# Nanobody swaps against a Phenylobacterium transglycosylase SLT domain protein

The target was a transglycosylase SLT domain-containing protein from an unclassified Phenylobacterium.

Target sequence: MILDLAAALSLAQACAPQVATETLLAIVQVESGFDTLAIGVNGGSRPGARPSSAHQAAREAERLLRAGANLDLGLGQINSRNLAWLDLSIEDAFDPCRNLAAAGRVLTLNYRRTSRDTGHGQTALSQALSLYNTGDQVRGQHNGYVAKVRAAARAMAPSLTQTLGAPSTANVPSHDVFSGAASLALVFITPDQRETSSLALPEGAGR

Starting nanobody, numbered sequentially along the chain: QVQLQESGGGLVQAGGSLRLSCAASGNTYLTNIIGWYRQAPGKEREFVAAIADDDFTNYADSVKGRFTISRDNAKNTVYLQMNSLKPEDTAVYYCASQGGDYWGQGTQVTVSS

Folding the sequences together gives this model.
């Protein structure tokens, strides 16, 4: 099922309140196009028929995993190898709320790690996004993923501002980019404040 | 790249304790979350416990209350304290990075009845 923006916004606010809604929804747009039943197959062919329900999606994912596939599941494209430590079942990965909460947790952990090294701000956020996609702090910047997420955030900004109804009050956020109000303003005000990637690393772990 | 090395396995009597270590070297961004997994002969690998860089922890139900995961970021080492060991805890124990792309070589734990 493909969520419209209003439904996705409501779920993100309820299920992942620790992450700026605009940032999380930009990731979800790039990862799944808001398809709650998305199944990505790493290093293989995507399944032919789209699942019509969460139950059907879970059965297909289970079949592929028994065959040895490495999968990305649901709205945030949560990797199948991360389900256990995220405390998710395969069926939970196709629940929109639980998937968004897990995606928010992964991003939060990534950002806390990157901000310890580089301080809070757009450099740390770009590294956290890169980790989300590739498991590496720079490869997602070189493969275009971070640019895609920022472009998605910019494209959504008029609709999100209209839907949220709240003006941005933070022009220069505190270094906690994942606080609600500061994170919202940071995403919309600063996507053009890119920092230069200092390293190119080989491809590694996925999201 | 990250290299993960387990140690601390061995033979122990039921009811005993062991402490496993997972030492990480290389790109420590890949150790943001470290998990412990185990595989008994003839069984599939199963999740045991995980710890994040901010000390968030999660445990498999079968080990809750008996096992404690911890980390020392200064030493880039994750620990698994295993108490009240049972014969069904017998397995090769592995540590792994987030996403399961980097694994240690494993350490054998054998619990005699």
């Amino acid at each position: 099922m493909i969520l419209d923006l209003a439904a996705a916004l409501s779920l993100a606010q309820a299920c992942a309140p620790q992450v700026a809604t605009e940032t999380l929804l930009a990731i979800v747009q790039v990862e799944s196009g808001f398809d709650t039943l998305a199944i990505g197959v790493n290093g293989g062919s995507r399944p032919g028929a789209r699942p019509s329900s969460a139950h059907q999606a879970a059965r297909e994912a289970e079949r592929l995993l028994r065959a040895g596939a490495n999968l990305d599941l649901g709205l945030g494209q949560i990797n199948s190898r991360n389900l256990a430590w995220l405390d998710l079942s395969i069926e939970d990965a196709f629940d929109p709320c639980r998937n968004l909460a897990a995606a928010g947790r992964v991003l939060t952990l990534n950002y806390r790690r990157t901000s310890r090294d580089t301080g809070h701000g757009q450099t740390a956020l770009s590294q956290a996004l890169s980790l989300y996609n590739t498991g590496d702090q720079v490869r997602g910047q070189h493969n275009g993923y971070v640019a895609k997420v920022r472009a998605a955030a910019r494209a959504m900004a008029p609709s999100l501002t209209q839907t949220l109804g709240a003006p941005s009050t933070a022009n220069v956020p505190s270094h906690d980019v994942f606080s609600g109000a500061a994170s919202l303003a940071l995403v919309f005000i600063t996507p053009d404040q890119r920092e230069t990637s200092s390293l190119a690393l080989p491809e590694g772990a996925g999201r | 790249q990250v290299q993960l090395q387990e140690s601390g396995g061995g033979l122990v009597q039921a009811g005993g304790s062991l402490r496993l270590s997972c030492a990480a070297s290389g790109n420590t961004y890949l150790t943001n979350i470290i998990g412990w997994y185990r595989q008994a002969p003839g069984k599939e690998r199963e999740f045991v416990a995980a710890i994040a860089d901010d000390d968030f922890t999660n445990y498999a139900d079968s080990v809750k209350g008996r096992f404690t995961i911890s980390r020392d970021n200064a030493k880039n080492t994750v620990y698994l304290q295993m108490n009240s060991l049972k014969p069904e805890d017998t397995a090769v124990y592995y540590c792994a990075s987030q996403g399961g792309d980097y694994w240690g070589q494993g350490t054998q734990v054998t619990v005699s009845s």

All structures and binding outcomes below were predicted by computation, and none was measured.

## The loops facing the target's arginines

The first step was F56I+G100E. In the binder, CDR2 Phe56 lay against target Arg105, and the backbone of CDR3 Gly100 hydrogen-bonded to target Arg81. The variant was predicted to gain affinity and became the running best. Ile56 still touched Arg105, while Glu100 rested against Arg81 without the hydrogen bond. An acid beside arginine may have helped, though neither swap was isolated.

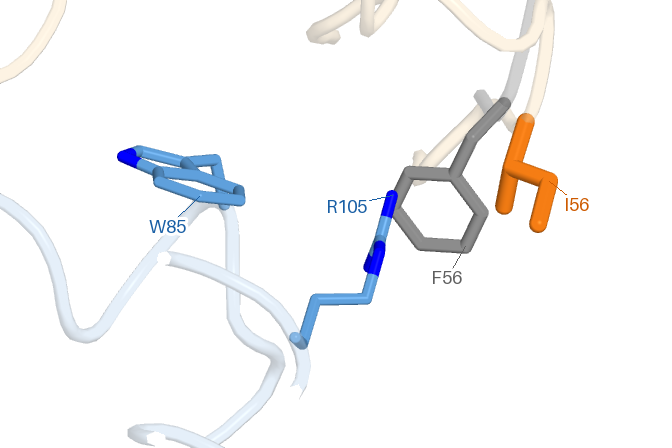
F56I is shown with target Trp85 and Arg105, with the old side chain gray, the new one orange and target residues blue. Only one of the repeated predictions is pictured each time, with dashes for its possible hydrogen bonds; the text goes by what most predictions agree on, which may be fewer bonds.

T31L replaced a CDR1 threonine that hydrogen-bonded to target Arg113. In modelled binding, it was a step backward from the running best. Leu31 bonded to Arg113 through its backbone, but the pose shifted, parting binder Tyr29 from target Thr114 and binder Ile33 from target Leu109. The small polar threonine probably helped seat the loop.

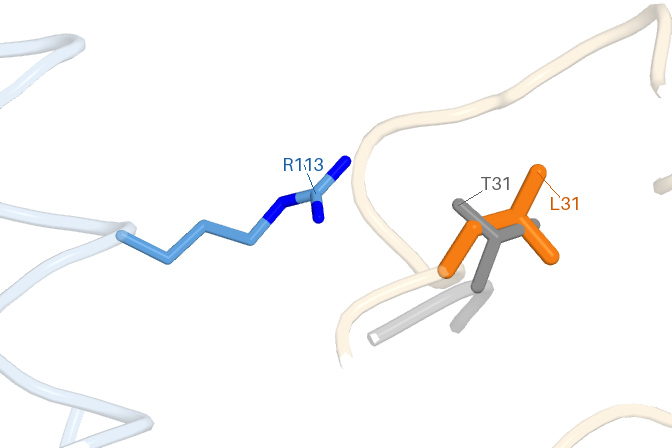
T31L is shown with target Arg113.

D53A removed a CDR2 aspartate that formed salt bridges with target Arg113 and Arg116. Once it was made, the predicted interaction was severely undermined, and the binder could not be placed reliably. Alanine cannot pair with arginine, so this lone swap suggested that the charge anchored the complex.

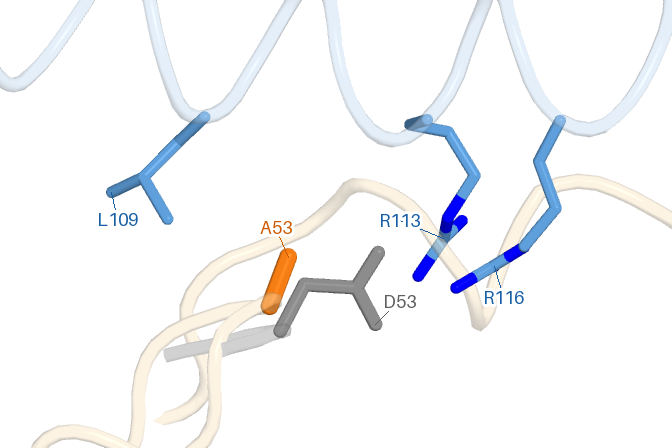
D53A is overlaid on the earlier pose with target Leu109, Arg113 and Arg116.

T28E+N32Y changed two CDR1 residues. The Thr28 backbone bonded to target Arg113, while Asn32 touched that arginine and hydrogen-bonded to target Asn110. The pair greatly impaired predicted binding, leaving no dependable pose. Tyrosine may have been too bulky at position 32, although Glu28 could also have contributed.

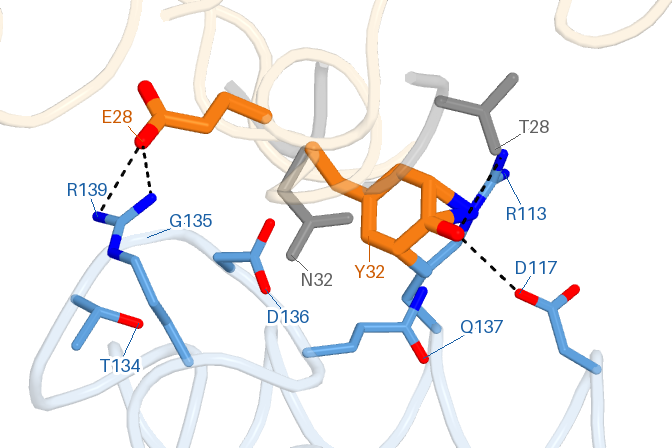
T28E+N32Y is shown with target residues including Arg113, Asp117 and Gln137.

## CDR2 and the surface around target Trp85

The next step was T28Q+I56Y+N58H. Binder Thr28 and Ile56 met target Arg113 and Arg105, respectively, and CDR2 Asn58 hydrogen-bonded to the target's Ala84 backbone beside Asp87. The variant was expected to lose much of its affinity, and its placement was uncertain. Histidine may have fitted the backbone bond poorly, but no single cause could be assigned.

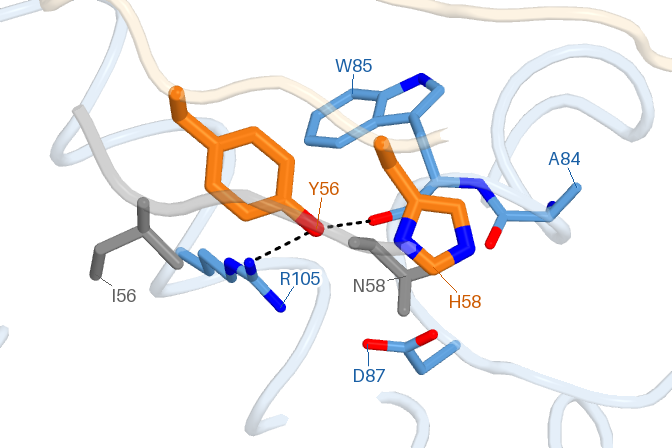
I56Y+N58H is shown with target Ala84, Trp85, Asp87 and Arg105.

I56H+N58S+Q98L changed the same CDR2 pair and CDR3 Gln98, which grazed target Asn82, Trp85 and Asn110. For predicted binding, this was a long step backward, with no credible complex. Serine may have been too short to reach target Ala84, and histidine offered target Arg105 a more polar surface than isoleucine had.

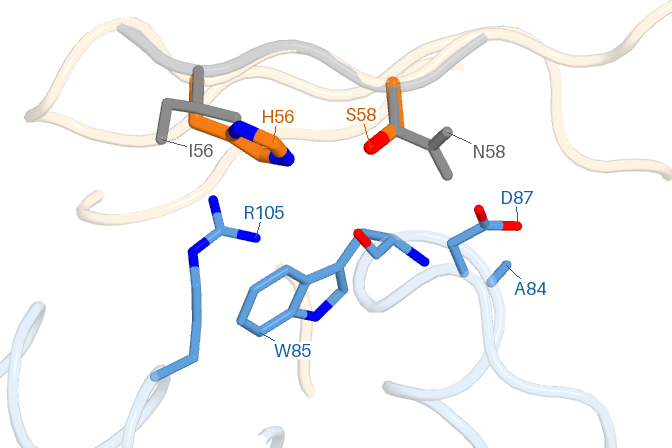
I56H+N58S is overlaid on the earlier pose with target Ala84, Trp85, Asp87 and Arg105.

I33R+N58D put charges at CDR1 Ile33, which sat against target Trp85 and Leu109, and at Asn58, the partner of target Ala84. These swaps badly weakened the modelled interaction, and no pose was trustworthy. Arginine likely suited the hydrophobic patch poorly. Aspartate also lacked the amide hydrogen-bond donor and would have faced the like charge of target Asp87.

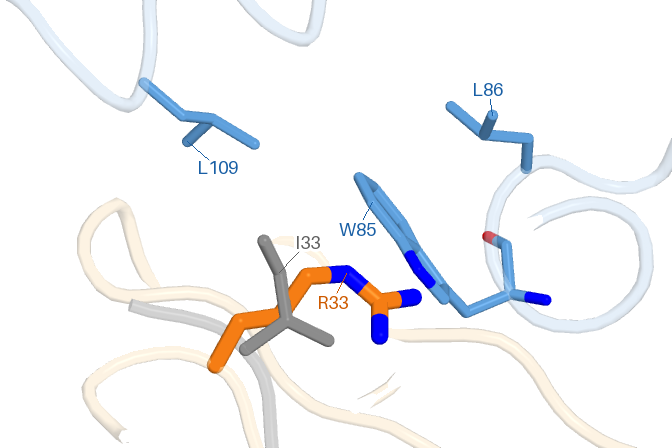
I33R is overlaid on the earlier pose with target Trp85, Leu86 and Leu109.

## CDR1 and the target's Leu109–Asp117 stretch

Y29H+A52Y came next. CDR1 Tyr29 spanned target Arg113, Thr114, Leu131 and Gln137 and hydrogen-bonded to Asp117, while CDR2 Ala52 touched target Leu109. The swaps were predicted to impair binding sharply, and the docking became unreliable. Histidine may have fallen short of Asp117, or the new tyrosine may have crowded Leu109.

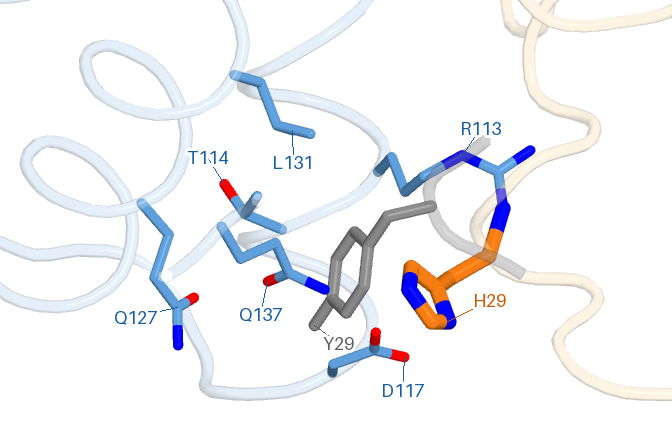
Y29H is shown with target residues including Arg113, Thr114, Asp117, Leu131 and Gln137.

Y29W+N32D+D53E made conservative changes to the binder's partners for target Asp117, Asn110 and Arg116, respectively, all of which also touched Arg113. The variant suffered a large predicted loss of affinity and had no convincing pose. It retained a ring at 29 and an acid at 53, which suggested that exact geometry mattered or that position 32 tolerated charge poorly.

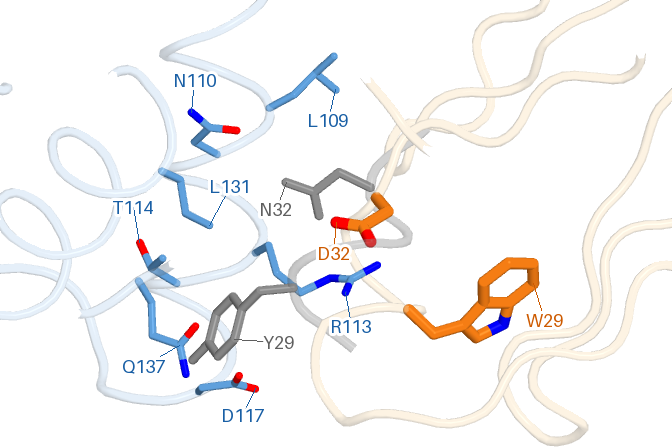
Y29W+N32D is overlaid on the earlier pose with target residues including Asn110, Arg113 and Asp117.

N32L+I33V+Q98N altered binder Asn32, bonded to target Asn110, Ile33, against target Trp85 and Leu109, and Gln98, only lightly engaged. In computed binding, it was a large improvement and became the running best. Leu32 lay against Arg113 without the Asn110 bond, Val33 kept only Trp85, and Asn98 brushed target Asn82 and Trp85. Binder Thr28, previously bonded through its backbone, gained a hydrogen bond to Arg113. Leucine may have suited the arginine's aliphatic stem, but the gain belonged to the three swaps together.

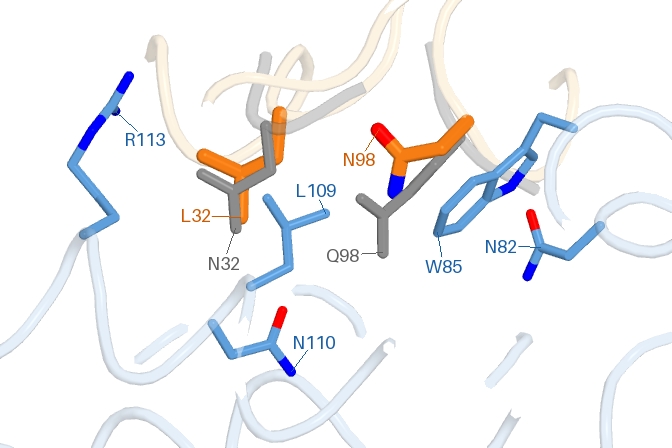
N32L+Q98N is shown with target Asn82, Trp85, Leu109, Asn110 and Arg113.

## Contacts with target Arg105, Leu109 and Trp85

D54N neutralized CDR2 Asp54, which formed a salt bridge with target Arg105 and touched Leu109 and Arg112. With this swap, the predicted interaction was heavily undermined and no reliable pose remained. Asparagine nearly matches aspartate in shape, so the lost charge was the likely cause.

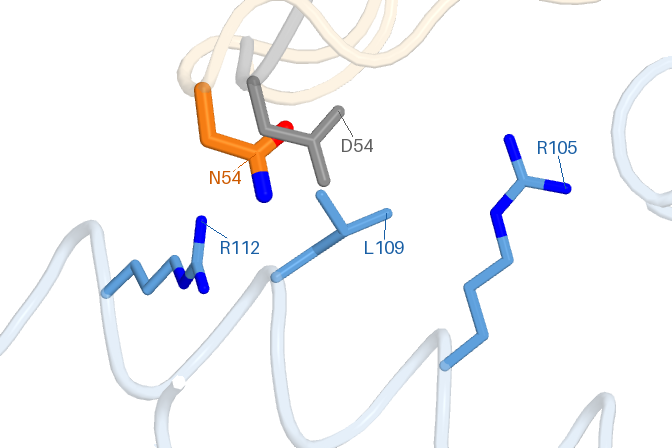
D54N is shown with target Arg105, Leu109 and Arg112.

V33L+E100G enlarged the binder residue against target Trp85 and removed the side chain against target Arg81. The pair markedly impaired modelled binding, and the binder's position became doubtful. Leucine may have fitted less well than the beta-branched valine or isoleucine, or the glutamate may have been missed. The starting design had docked with Gly100, so that residue alone was an incomplete explanation.

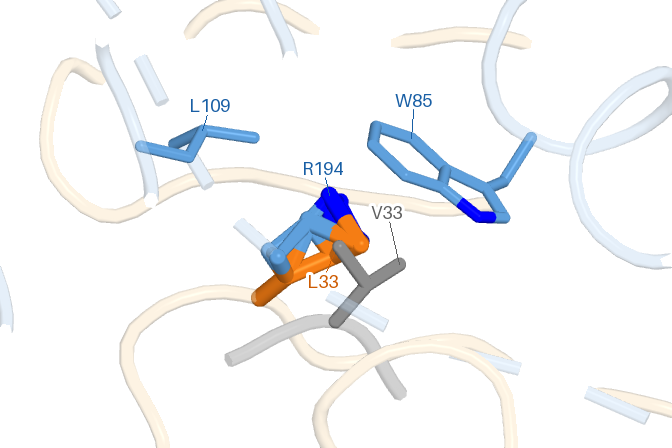
V33L is shown with target Trp85, Leu109 and Arg194.

T28I+A52S+D54Q changed the binder residues that hydrogen-bonded to target Arg113, touched Leu109 and paired with Arg105, respectively. The variant was predicted to lose affinity steeply, without a dependable complex. As with D54N, removing the acid may have been enough, though the other swaps could have added to the loss.

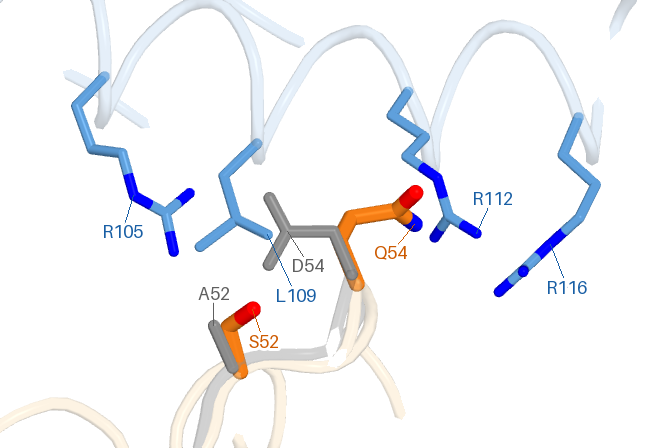
A52S+D54Q is overlaid on the earlier pose with target Arg105, Leu109, Arg112 and Arg116.

## CDR1 and its neighbors near target Gly135 and Arg113

Y29G+L32A+G99Y trimmed Tyr29 and Leu32, both against target Arg113, and enlarged CDR3 Gly99, whose backbone bonded to target Asn82. Predicted binding fell behind the running best. Tyr99 hydrogen-bonded to target Asn110 and touched Leu131 and Gly135, but Gly29 and Ala32 only skimmed the surface. The pose shifted, and the binder's Leu30 backbone bonded to Arg113 while Thr28 let go of it. Binder Asp54 and Asn58 also left target Leu109 and Asp87, respectively. The new ring apparently could not offset these losses.

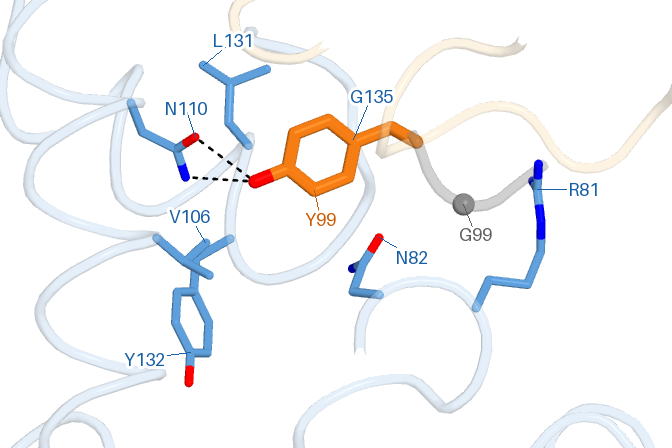
G99Y is shown with target residues including Asn82, Asn110, Leu131 and Gly135.

L30I+I56R+N58D changed CDR1 Leu30, which grazed target Gly135, along with the binder's partners for target Arg105 and Ala84. Once these were made, the computed interaction was greatly weakened, with no secure placement. Repulsion was plausible at two sites, with Arg56 beside target Arg105 and Asp58 beside target Asp87.

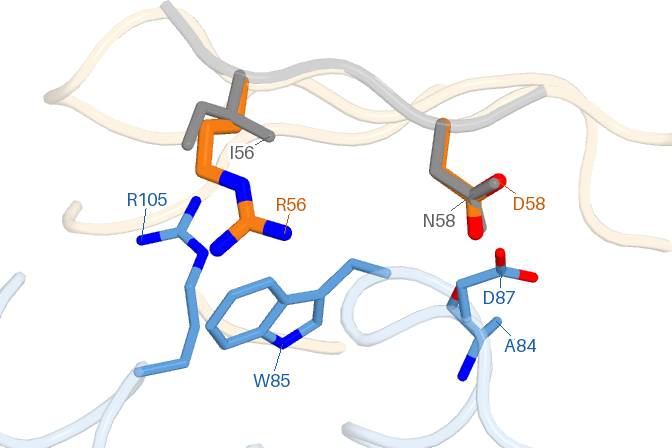
I56R+N58D is overlaid on the earlier pose with target Ala84, Trp85, Asp87 and Arg105.

L30S put a small polar residue at that same light contact with target Gly135. It improved predicted binding and became the running best. Ser30 also just brushed Gly135, and the only newly added contact brought framework Arg71 near the like charge of target Arg112. The contacts did not explain the gain.

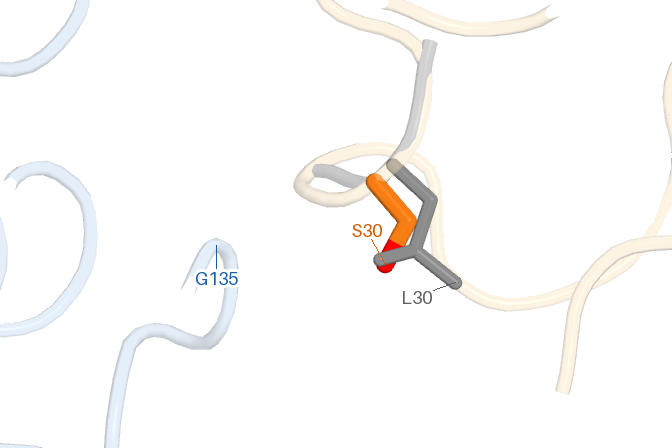
L30S is shown with target Gly135.

L32N+D53V+N98D changed binder Leu32, now against target Leu109 and Arg113, and Asn98, against target Trp85. It also replaced Asp53, by then salt-bridged to target Arg112, Arg113 and Arg116. The variant was expected to lose a great deal of affinity. Asn32 touched Leu109 and regained the bond to target Asn110, and Asp98 stayed on Trp85, but Val53 only grazed Leu109 and Arg112. Binder Thr28 lost its bond to Arg113, and Tyr29 reached Arg116 while losing target Thr114 and the Asp117 bond. As with D53A, the missing salt bridges were a likely cause.

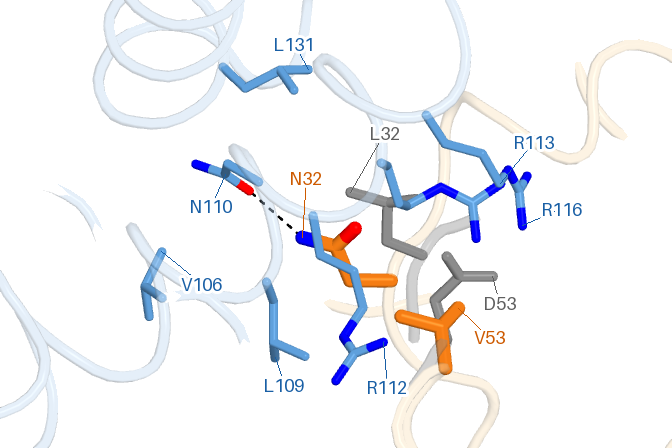
L32N+D53V is shown with target residues including Leu109, Asn110, Arg112, Arg113 and Arg116.

## The overall best design

The best design carried L30S+N32L+I33V+F56I+Q98N+G100E. It had a confidently modelled interface and was predicted to bind far better than the starting nanobody.

Final sequence: QVQLQESGGGLVQAGGSLRLSCAASGNTYSTLVIGWYRQAPGKEREFVAAIADDDITNYADSVKGRFTISRDNAKNTVYLQMNSLKPEDTAVYYCASNGEDYWGQGTQVTVSS

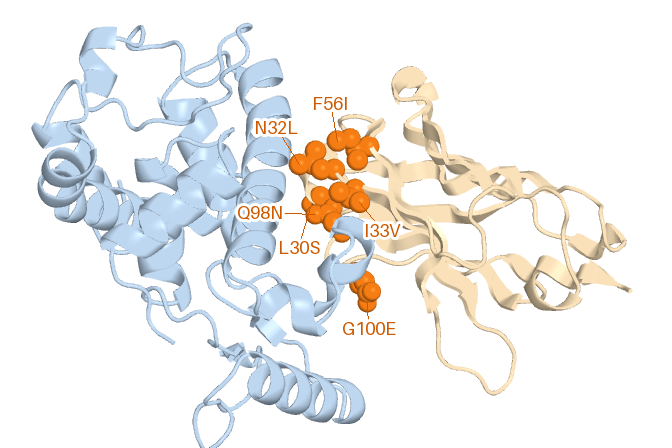
The final complex is shown with the target pale blue, the binder pale orange and the side chains that differ from the start as orange spheres.

## What the target wanted from a binder

The predictions most clearly favored aspartates at binder positions 53 and 54, facing the target's helical Arg105, Arg112, Arg113 and Arg116. Neutralizing either alone was very costly. Single swaps also favored threonine over leucine at 31 and serine over leucine at 30.

Other preferences rested on combined swaps and were less certain. The models favored binder Tyr29 reaching target Asp117, Thr28 bonding to Arg113, and Asn58 bonding to the Ala84 backbone. They preferred medium-sized aliphatic side chains at binder Leu32, Val33 and Ile56, against target Leu109 and Arg113, Trp85, and Arg105, respectively. In CDR3, the best design set Asn98, Gly99 and Glu100 against target Trp85, Asn82 and Arg81. Binder Phe47 and Ala50 also covered Trp85 but were never varied.

The predictions argued against bulky rings at binder positions 32 and 52, arginine at 33 or 56, and aspartate at 58. Even conservative swaps appeared risky at the positions that carried the interface.